Designing a small binder for FliM

How can a small helical protein cover an oily patch while also satisfying the polar groups around its rim? That is the problem at this site on FliM, a flagellar motor switch protein from Buchnera aphidicola, where phenylalanines, leucines and a valine lie beside threonines and charged side chains.

Target sequence: MLACLLITFTCEACKMGESKNLHDEIKILEKINRHFSDEFTKFFSNFLKNSVELVSCSIKIGSCTSNKEIITNLRCLNLIEILPYKKKSFIIFPYNFLSNIIDILFGGQGDFKDHTKKIRDITSTESLVNKKIMKFITNAFSEIYKKYFVKEINFFNTKTFFDFKKYNFDLNKLFLINCFNFKINNTEIFLIF

Starting binder, 63 residues: SDERLEEKVALMESVLEERKERGKGPSPESMREGLRRMIVLLLGDEFTEEEMEEIYERVKKQI

A model of the two together, with the target as the first chain:
């Protein structure tokens, strides 16, 4: 299974010397993103059948309207706040990500492909799993940022929307977009003795 | 402490019931393994291994 995690982040870390040092700031963010992907892979390998790999990671500047992948894959929109700047950002999970994680945990293939394309309600279990994953992600970024910046930068999940259309999202606002593509597979059969 | 444990037993029972209602019905063995993994994921940062085992033993009766 291929899971794509769209993590958007306002350019708060890049605003200092933005026109002068953008390449250096992008290099720092690439290191942060690589470090995060290692932590994410380690986290999910402990709970899944241990085939979690980073396929690709990219950083770009754009809006939701200029990036159709964001629009077509939105089902779980997690708002985050970045302190001390008090800026808002989001972390977006693909449409079947939570249900596929749960399916894998219960011995399934984690290969739900939504052929119906219909929006369904999130389950209580999906909501609980989302909360734990978001706690991991925000804590991981907070800890990783300490290694790269003198200023303490902390990430907090403030609210989650399971129907993107219910959030009044400024589709034209520019963001610094971190796109992570992970491969989550269960190629090995899990045997219980 | 007993109230804390009872709350989480009820939570995990609802997780299990929800799984029974969705998709393919996993085998009883898959349901037990999934229950263990969900307990670790959802409760592992708050509960000891002994407490999680007690929760598992009580909830697995629903399988």
């Amino acid at each position: 299974m291929l899971a794509c995690l769209l993590i958007t982040f306002t350019c708060e870390a890049c605003k200092m010397g933005e026109s002068k040092n953008l390449h250096d700031e992008i290099k720092i963010l690439e290191k942060i993103n690589r470090h995060f992907s290692d932590e994410f892979t380690k986290f999910f390998s402990n709970f899944l059948k241990n085939s979690v790999e980073l396929v690709s990671c990219s950083i770009k500047i754009g809006s939701c309207t200029s990036n159709k992948e964001i629009i077509t894959n939105l089902r779980c929109l997690n708002l985050i706040e970045i302190l001390p700047y008090k800026k808002k950002s989001f972390i977006i999970f693909p449409y079947n990500f939570l249900s596929n994680i749960i399916d894998i945990l219960f011995g399934g293939q984690g290969d739900f492909k939504d052929h119906t394309k219909k929006i369904r309600d999130i389950t209580s279990t999906e909501s609980l799993v989302n909360k734990k994953i978001m706690k991991f992600i925000t804590n991981a970024f907070s800890e990783i940022y300490k290694k790269y910046f003198v200023k303490e930068i902390n990430f907090f999940n403030t609210k989650t929307f399971f129907d993107f259309k219910k959030y009044n999202f400024d589709l034209n606002k520019l963001f610094l977009i971190n796109c992570f593509n992970f491969k989550i597979n269960n190629t090995e059969i899990f045997l219980i003795f | 402490s007993d109230e804390r444990l009872e709350e989480k037993v009820a939570l995990m029972e609802s997780v299990l019931e929800e799984r029974k209602e969705r998709g393919k019905g996993p085998s009883p063995e898959s349901m037990r393994e999934g229950l263990r993994r969900m307990i670790v994921l959802l409760l592992g940062d708050e509960f000891t291994e002994e407490e999680m085992e007690e929760i598992y033993e009580r909830v697995k009766k629903q399988i």

All structures and binding outcomes here are computed estimates, and none has been measured. Each mutant is built from and compared with the working design, the best so far.

1. Q: Binder E18 hydrogen-bonds to target T123, T125 and the backbone of S124 and T125, while binder R22 sits near the like-charged target R120. Would E18→I/R22→H be predicted to help or hurt the interaction? A: Hurt, badly. No reliable bound structure emerges. Isoleucine cannot make those hydrogen bonds, a plausible cause, though H22 may share the blame.

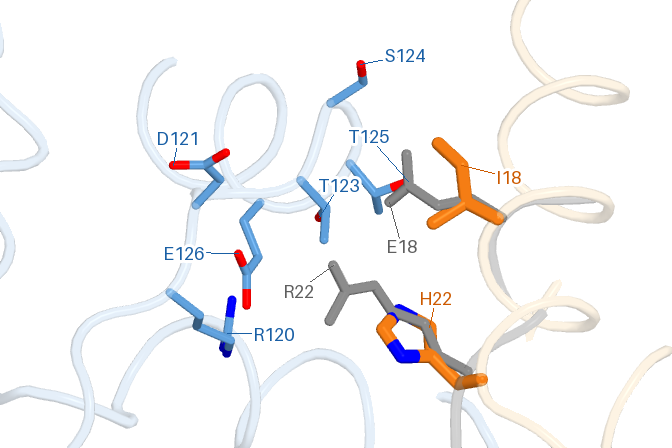
E18→I/R22→H laid onto the earlier pose near target R120 and T123–E126, with old side chains gray, new ones orange and target residues blue. The close-ups each come from a single predicted structure, whose polar contacts are dashed; a bond that most other predictions lack is treated as absent in the text.

2. Q: Binder L16 grazes target F106, and E18 bonds to the threonines. Would L16→I/E18→Y be expected to bind less well than the working design? A: No, about as well, and it is not kept. I16 rests against F106, while Y18 lies on target I102, T123, T125 and E126 and hydrogen-bonds to E126. These contacts may offset the lost bonds.

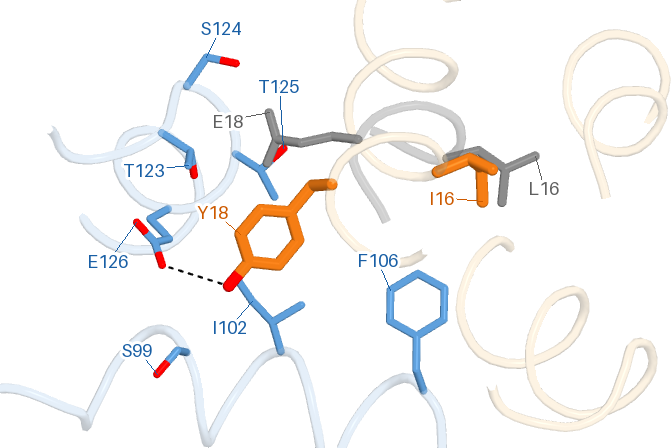
L16→I/E18→Y beside target I102, F106 and T123–E126.

3. Q: On the first helix, binder L11 touches target L128 and V15 touches target T125. Is L11→M/V15→F a poorer predicted binder? A: Yes, far poorer. M11 still meets L128 and F15 adds target F106, but binder E18 loses its bonds to T123 and the S124 backbone. The bulky ring may push E18 out of position.

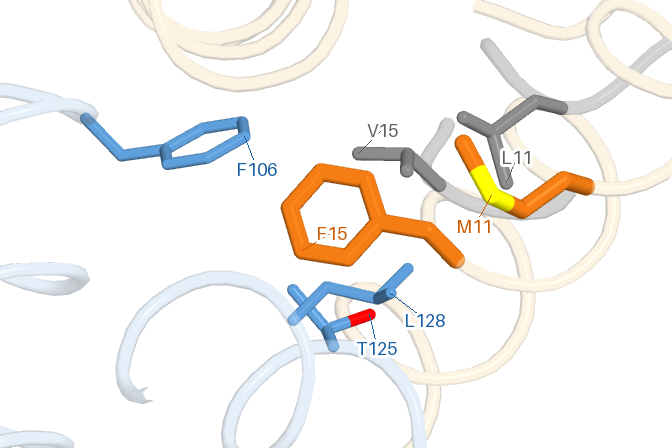
L11→M/V15→F with target F106, T125 and L128.

4. Q: On the second helix, binder E29 has no steady partner, while L42 nestles against target L128 and V129 and bonds through its backbone to target K132. Does E29→A/L42→G favour or disfavour predicted binding? A: It strongly disfavours it, leaving no dependable pose. Glycine is the likelier culprit, since it removes a hydrophobic side chain and tends to loosen helices.

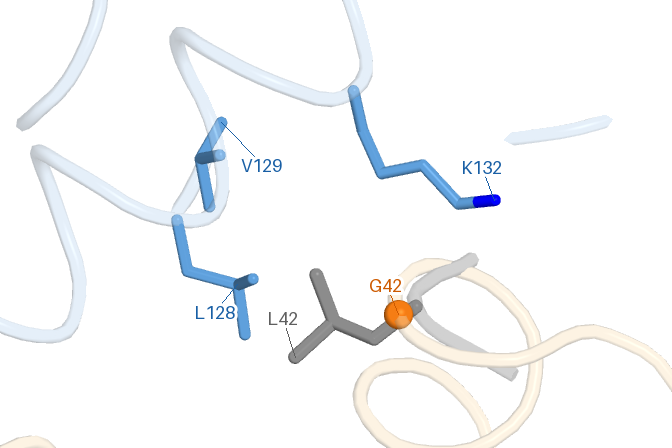
L42→G facing target L128, V129 and K132.

5. Q: Binder R37 hydrogen-bonds to the backbone of target F47, I104 and L105, and binder L41 contacts target F47 and V129. Claim: R37→F/L41→I and the working design have about equal predicted affinity. True or false? A: False; the mutant is much worse. F37 touches target K49 and L105 without hydrogen bonding. I41 trades V129 for L105 and takes over the K132 bond from binder L42. Lost backbone bonding or altered packing could be responsible.

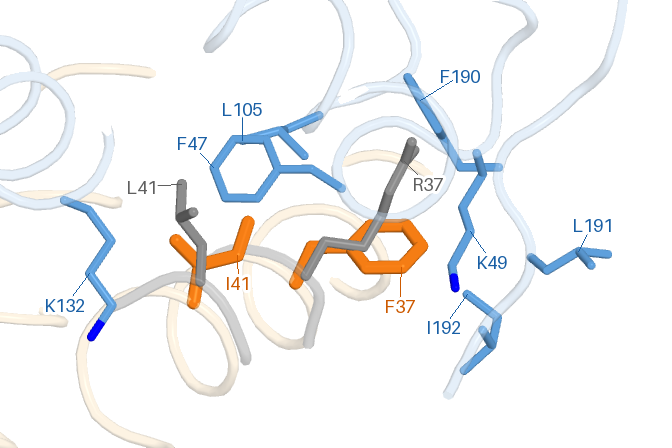
R37→F/L41→I among target F47, K49, L105 and K132.

6. Q: Binder R19 forms a salt bridge with target D103 and leans on target F106; M52, on the third helix, has no lasting contact. Which way does R19→E/M52→R shift predicted affinity? A: Neither way, so the working design stays. E19 still touches F106 and R52 finds no partner. Binder K24 now pairs with D103, perhaps replacing the lost bridge.

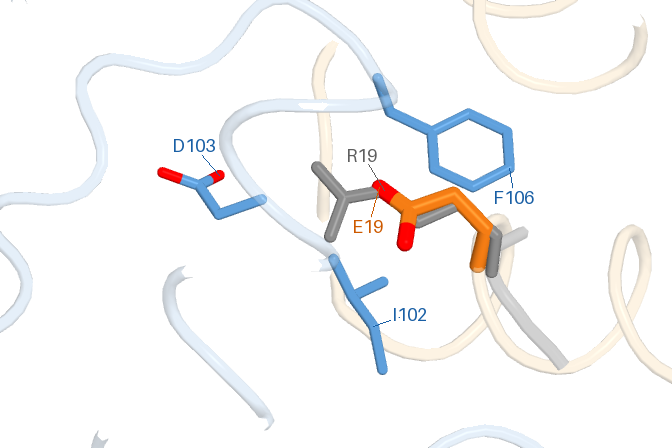
R19→E near target I102, D103 and F106.

7. Q: Binder E18 bonds to target T123–T125, and binder M31 sits on target F106. Would E18→N/M31→Y help or hurt in the model? A: Hurt. Y31 keeps the F106 contact, but N18 only brushes the threonines. Asparagine is probably too short to make the same bonds, though the tyrosine may also carry a cost.

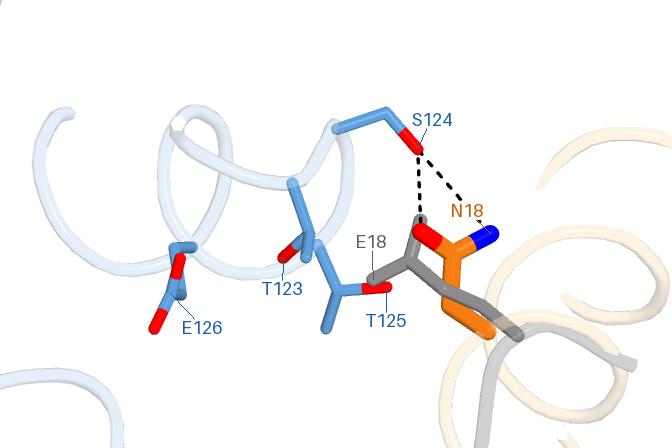
E18→N beside target T123–E126.

8. Q: Binder G23, in a loop, has no steady contact, and binder V40 rests on target F47. Would G23→F/V40→W be expected to bind less well? A: No, better, and it becomes the working design. F23 reaches target F112 and binder L16 settles onto target F106, while W40 hardly meets F47. The added hydrophobic contacts may explain the gain, but neither swap is tested alone.

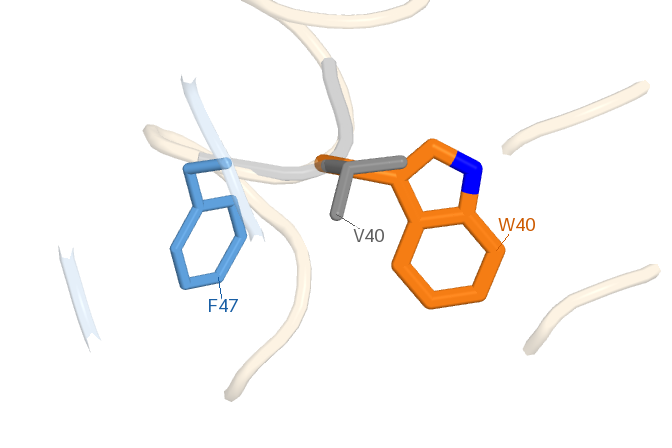
V40→W next to target F47.

9. Q: Binder R22 now touches target T123 and pairs with target E126, while binder L41 lies against target V129 and K132. Is R22→D/L41→D a poorer predicted binder? A: Yes, by a wide margin, with no convincing pose. D22 would face a like charge in E126, and D41 would put a charge in an oily patch. Either could be costly.

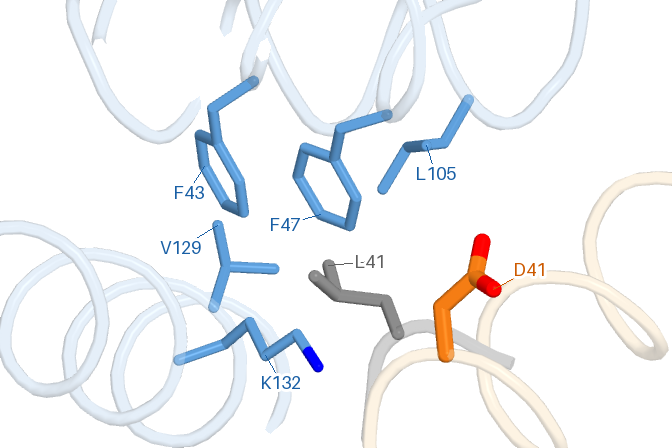
L41→D among target F43, F47, L105, V129 and K132.

10. Q: Binder R19 still bridges to target D103, and M52 remains unengaged. On this working design, does R19→E/M52→R favour or disfavour modelled binding? A: It disfavours it. E19 touches target I102, F106 and T125, and R52 again has no partner. Binder L16 loses F106, E18 loses its T123 bond and T125 packing, and no replacement bridge appears. The cost of these swaps evidently depends on their surroundings.

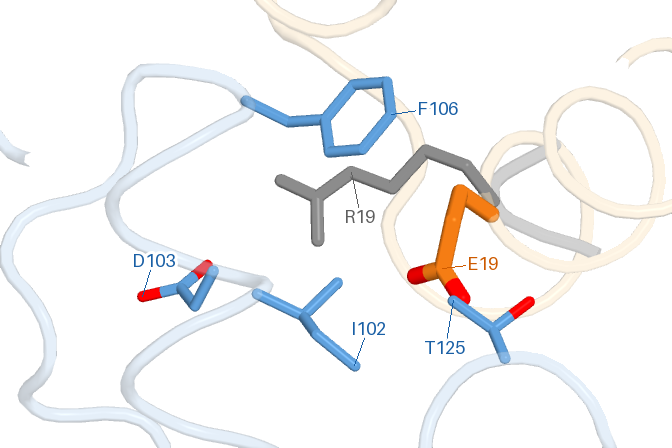
R19→E with target I102, D103, F106 and T125.

11. Q: Binder L16 contacts target F106, and R37 bonds to the backbone of target F47, L48, I104 and L105. Claim: L16→P/R37→I leaves predicted binding about equal. True or false? A: False; it is far worse, and no trustworthy complex forms. Proline probably disrupts the first helix, and isoleucine's side chain offers no hydrogen bond.

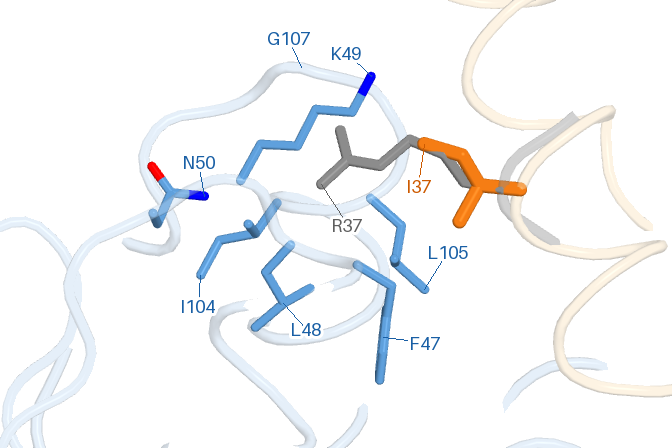
R37→I near target F47–N50, I104 and L105.

12. Q: Binder L11 covers target L128, and E18 bonds to target T123 and T125. In which direction does L11→F/E18→D move predicted affinity? A: Sharply downward, with no reliable pose. Aspartate keeps the charge but is one carbon shorter, suggesting that reach matters. Crowding by F11 is also possible.

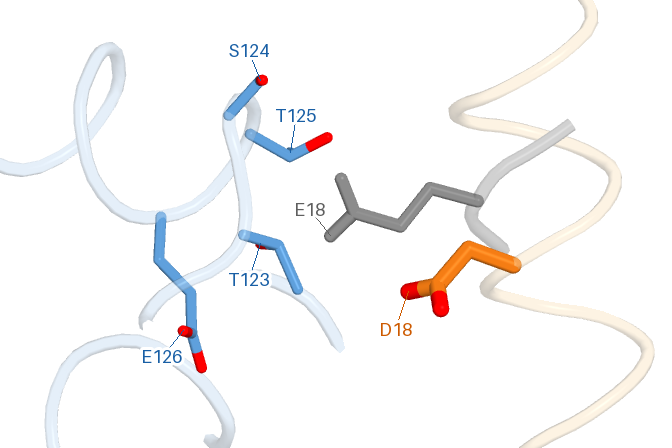
E18→D facing target T123–E126.

13. Q: Binder E18 holds the target threonines, and binder F23 lies on target F112. Would E18→Y/F23→Y be predicted to help or hurt? A: Neither, really, and it is set aside. Y18 again spreads over target I102, T123, T125 and E126, bonding to E126. Y23 leaves F112 and just skims target D103. Either the F112 contact is dispensable or other contacts make up for it.

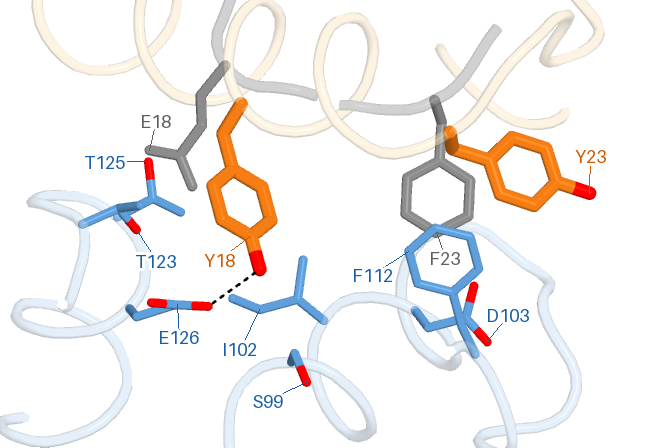
E18→Y/F23→Y with target I102, D103, F112, T123, T125 and E126.

14. Q: Binder M38 fits against target L105 and F106, and L41 against target V129 and K132. Would M38→K/L41→Y be expected to bind less well? A: Yes, much less well, and its placement is uncertain. Burying lysine's charge is a likely cause; tyrosine's hydroxyl may also be unwelcome in this patch.

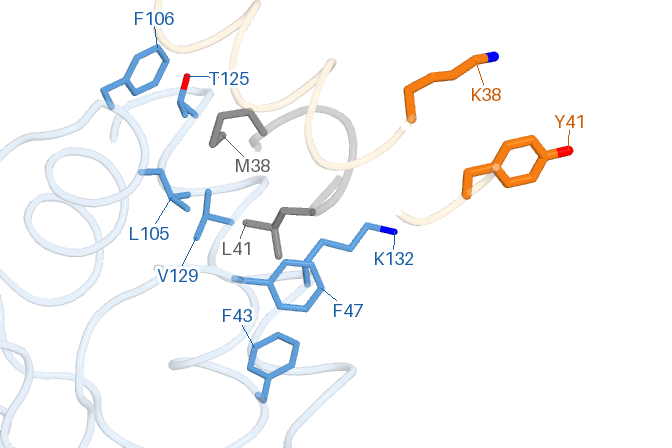
M38→K/L41→Y laid onto the earlier pose near target F43, F47, L105, F106 and V129.

15. Q: Binder M31 touches target F106, and R37 bonds to several target backbone groups. Is M31→L/R37→N a poorer predicted binder? A: No, a better one, and it becomes the working design. L31 keeps F106, and N37 keeps the packing and backbone bond with target L105. Binder S30 gains a bond to the F106 backbone, while L16 loses its contact there. The smaller N37 may let the helix sit closer, though the credit cannot be divided between the swaps.

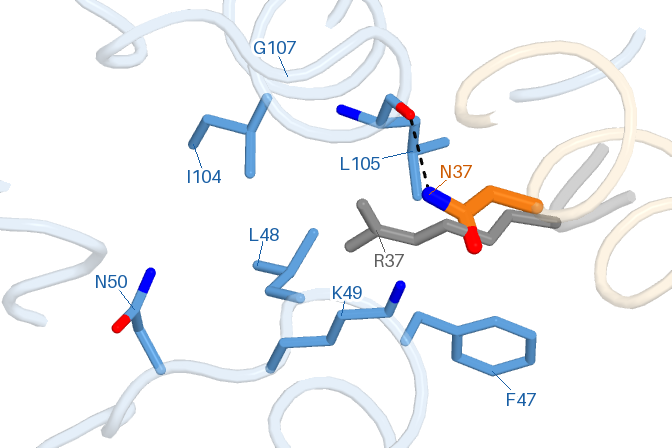
R37→N near target F47–N50, I104 and L105.

16. Q: Binder R4 has no steady contact, and L41 lies on target F47 and V129. Does R4→E/L41→F favour or disfavour predicted binding? A: Neither, it seems, so it is not adopted. E4 stays unengaged. F41 touches target F43, F47, L105, V129, K132 and I133, while binder M38 loses V129. The patch appears to accept a nonpolar ring without rewarding the extra contacts.

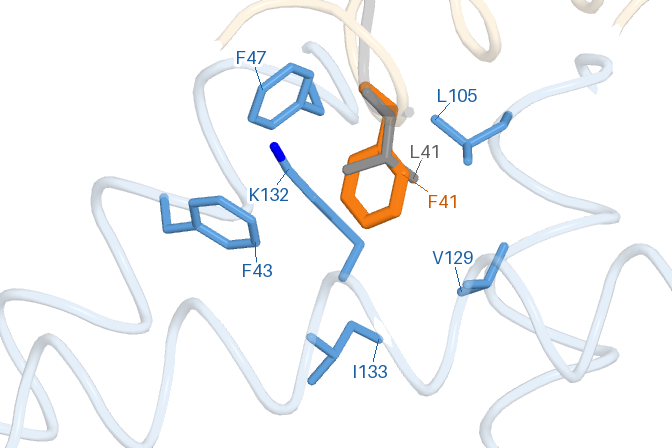
L41→F among target F43, F47, L105, V129, K132 and I133.

The best design overall is mutant 15, which carries G23→F/M31→L/R37→N/V40→W. It is predicted to bind better than the start, with a confidently modelled interface, although neither F23 nor W40 keeps a steady target contact in it.

Final sequence: SDERLEEKVALMESVLEERKERFKGPSPESLREGLRNMIWLLLGDEFTEEEMEEIYERVKKQI

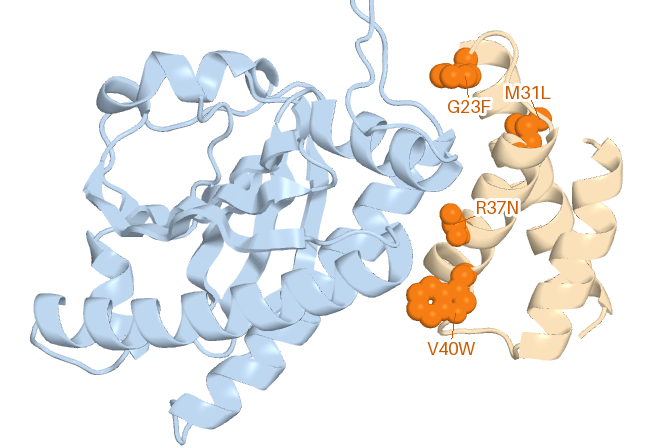
The final complex, with the target pale blue, the binder pale orange and side chains that differ from the start as orange spheres.

What does this target want? Reading cautiously from paired swaps, the predictions favour nonpolar side chains at binder positions 11, 31, 38, 41 and 42, covering target F47, L105, F106, L128 and V129. Position 41 suits leucine or phenylalanine, and a compact valine suits position 15, over target T125.

At the rim, they favour a long hydrogen-bonding residue at binder position 18, glutamate or tyrosine, and a polar one at 37 that bonds to the target L105 backbone, with asparagine in the best design. That design also pairs binder R19 with target D103, binder R22 with target D114 and E126, and binder D45 with target K132.

The predictions argue against charges in the oily patch, short side chains at binder position 18, purely nonpolar ones at 37, extra bulk around 11 and 15, and proline or glycine in the contacting helices.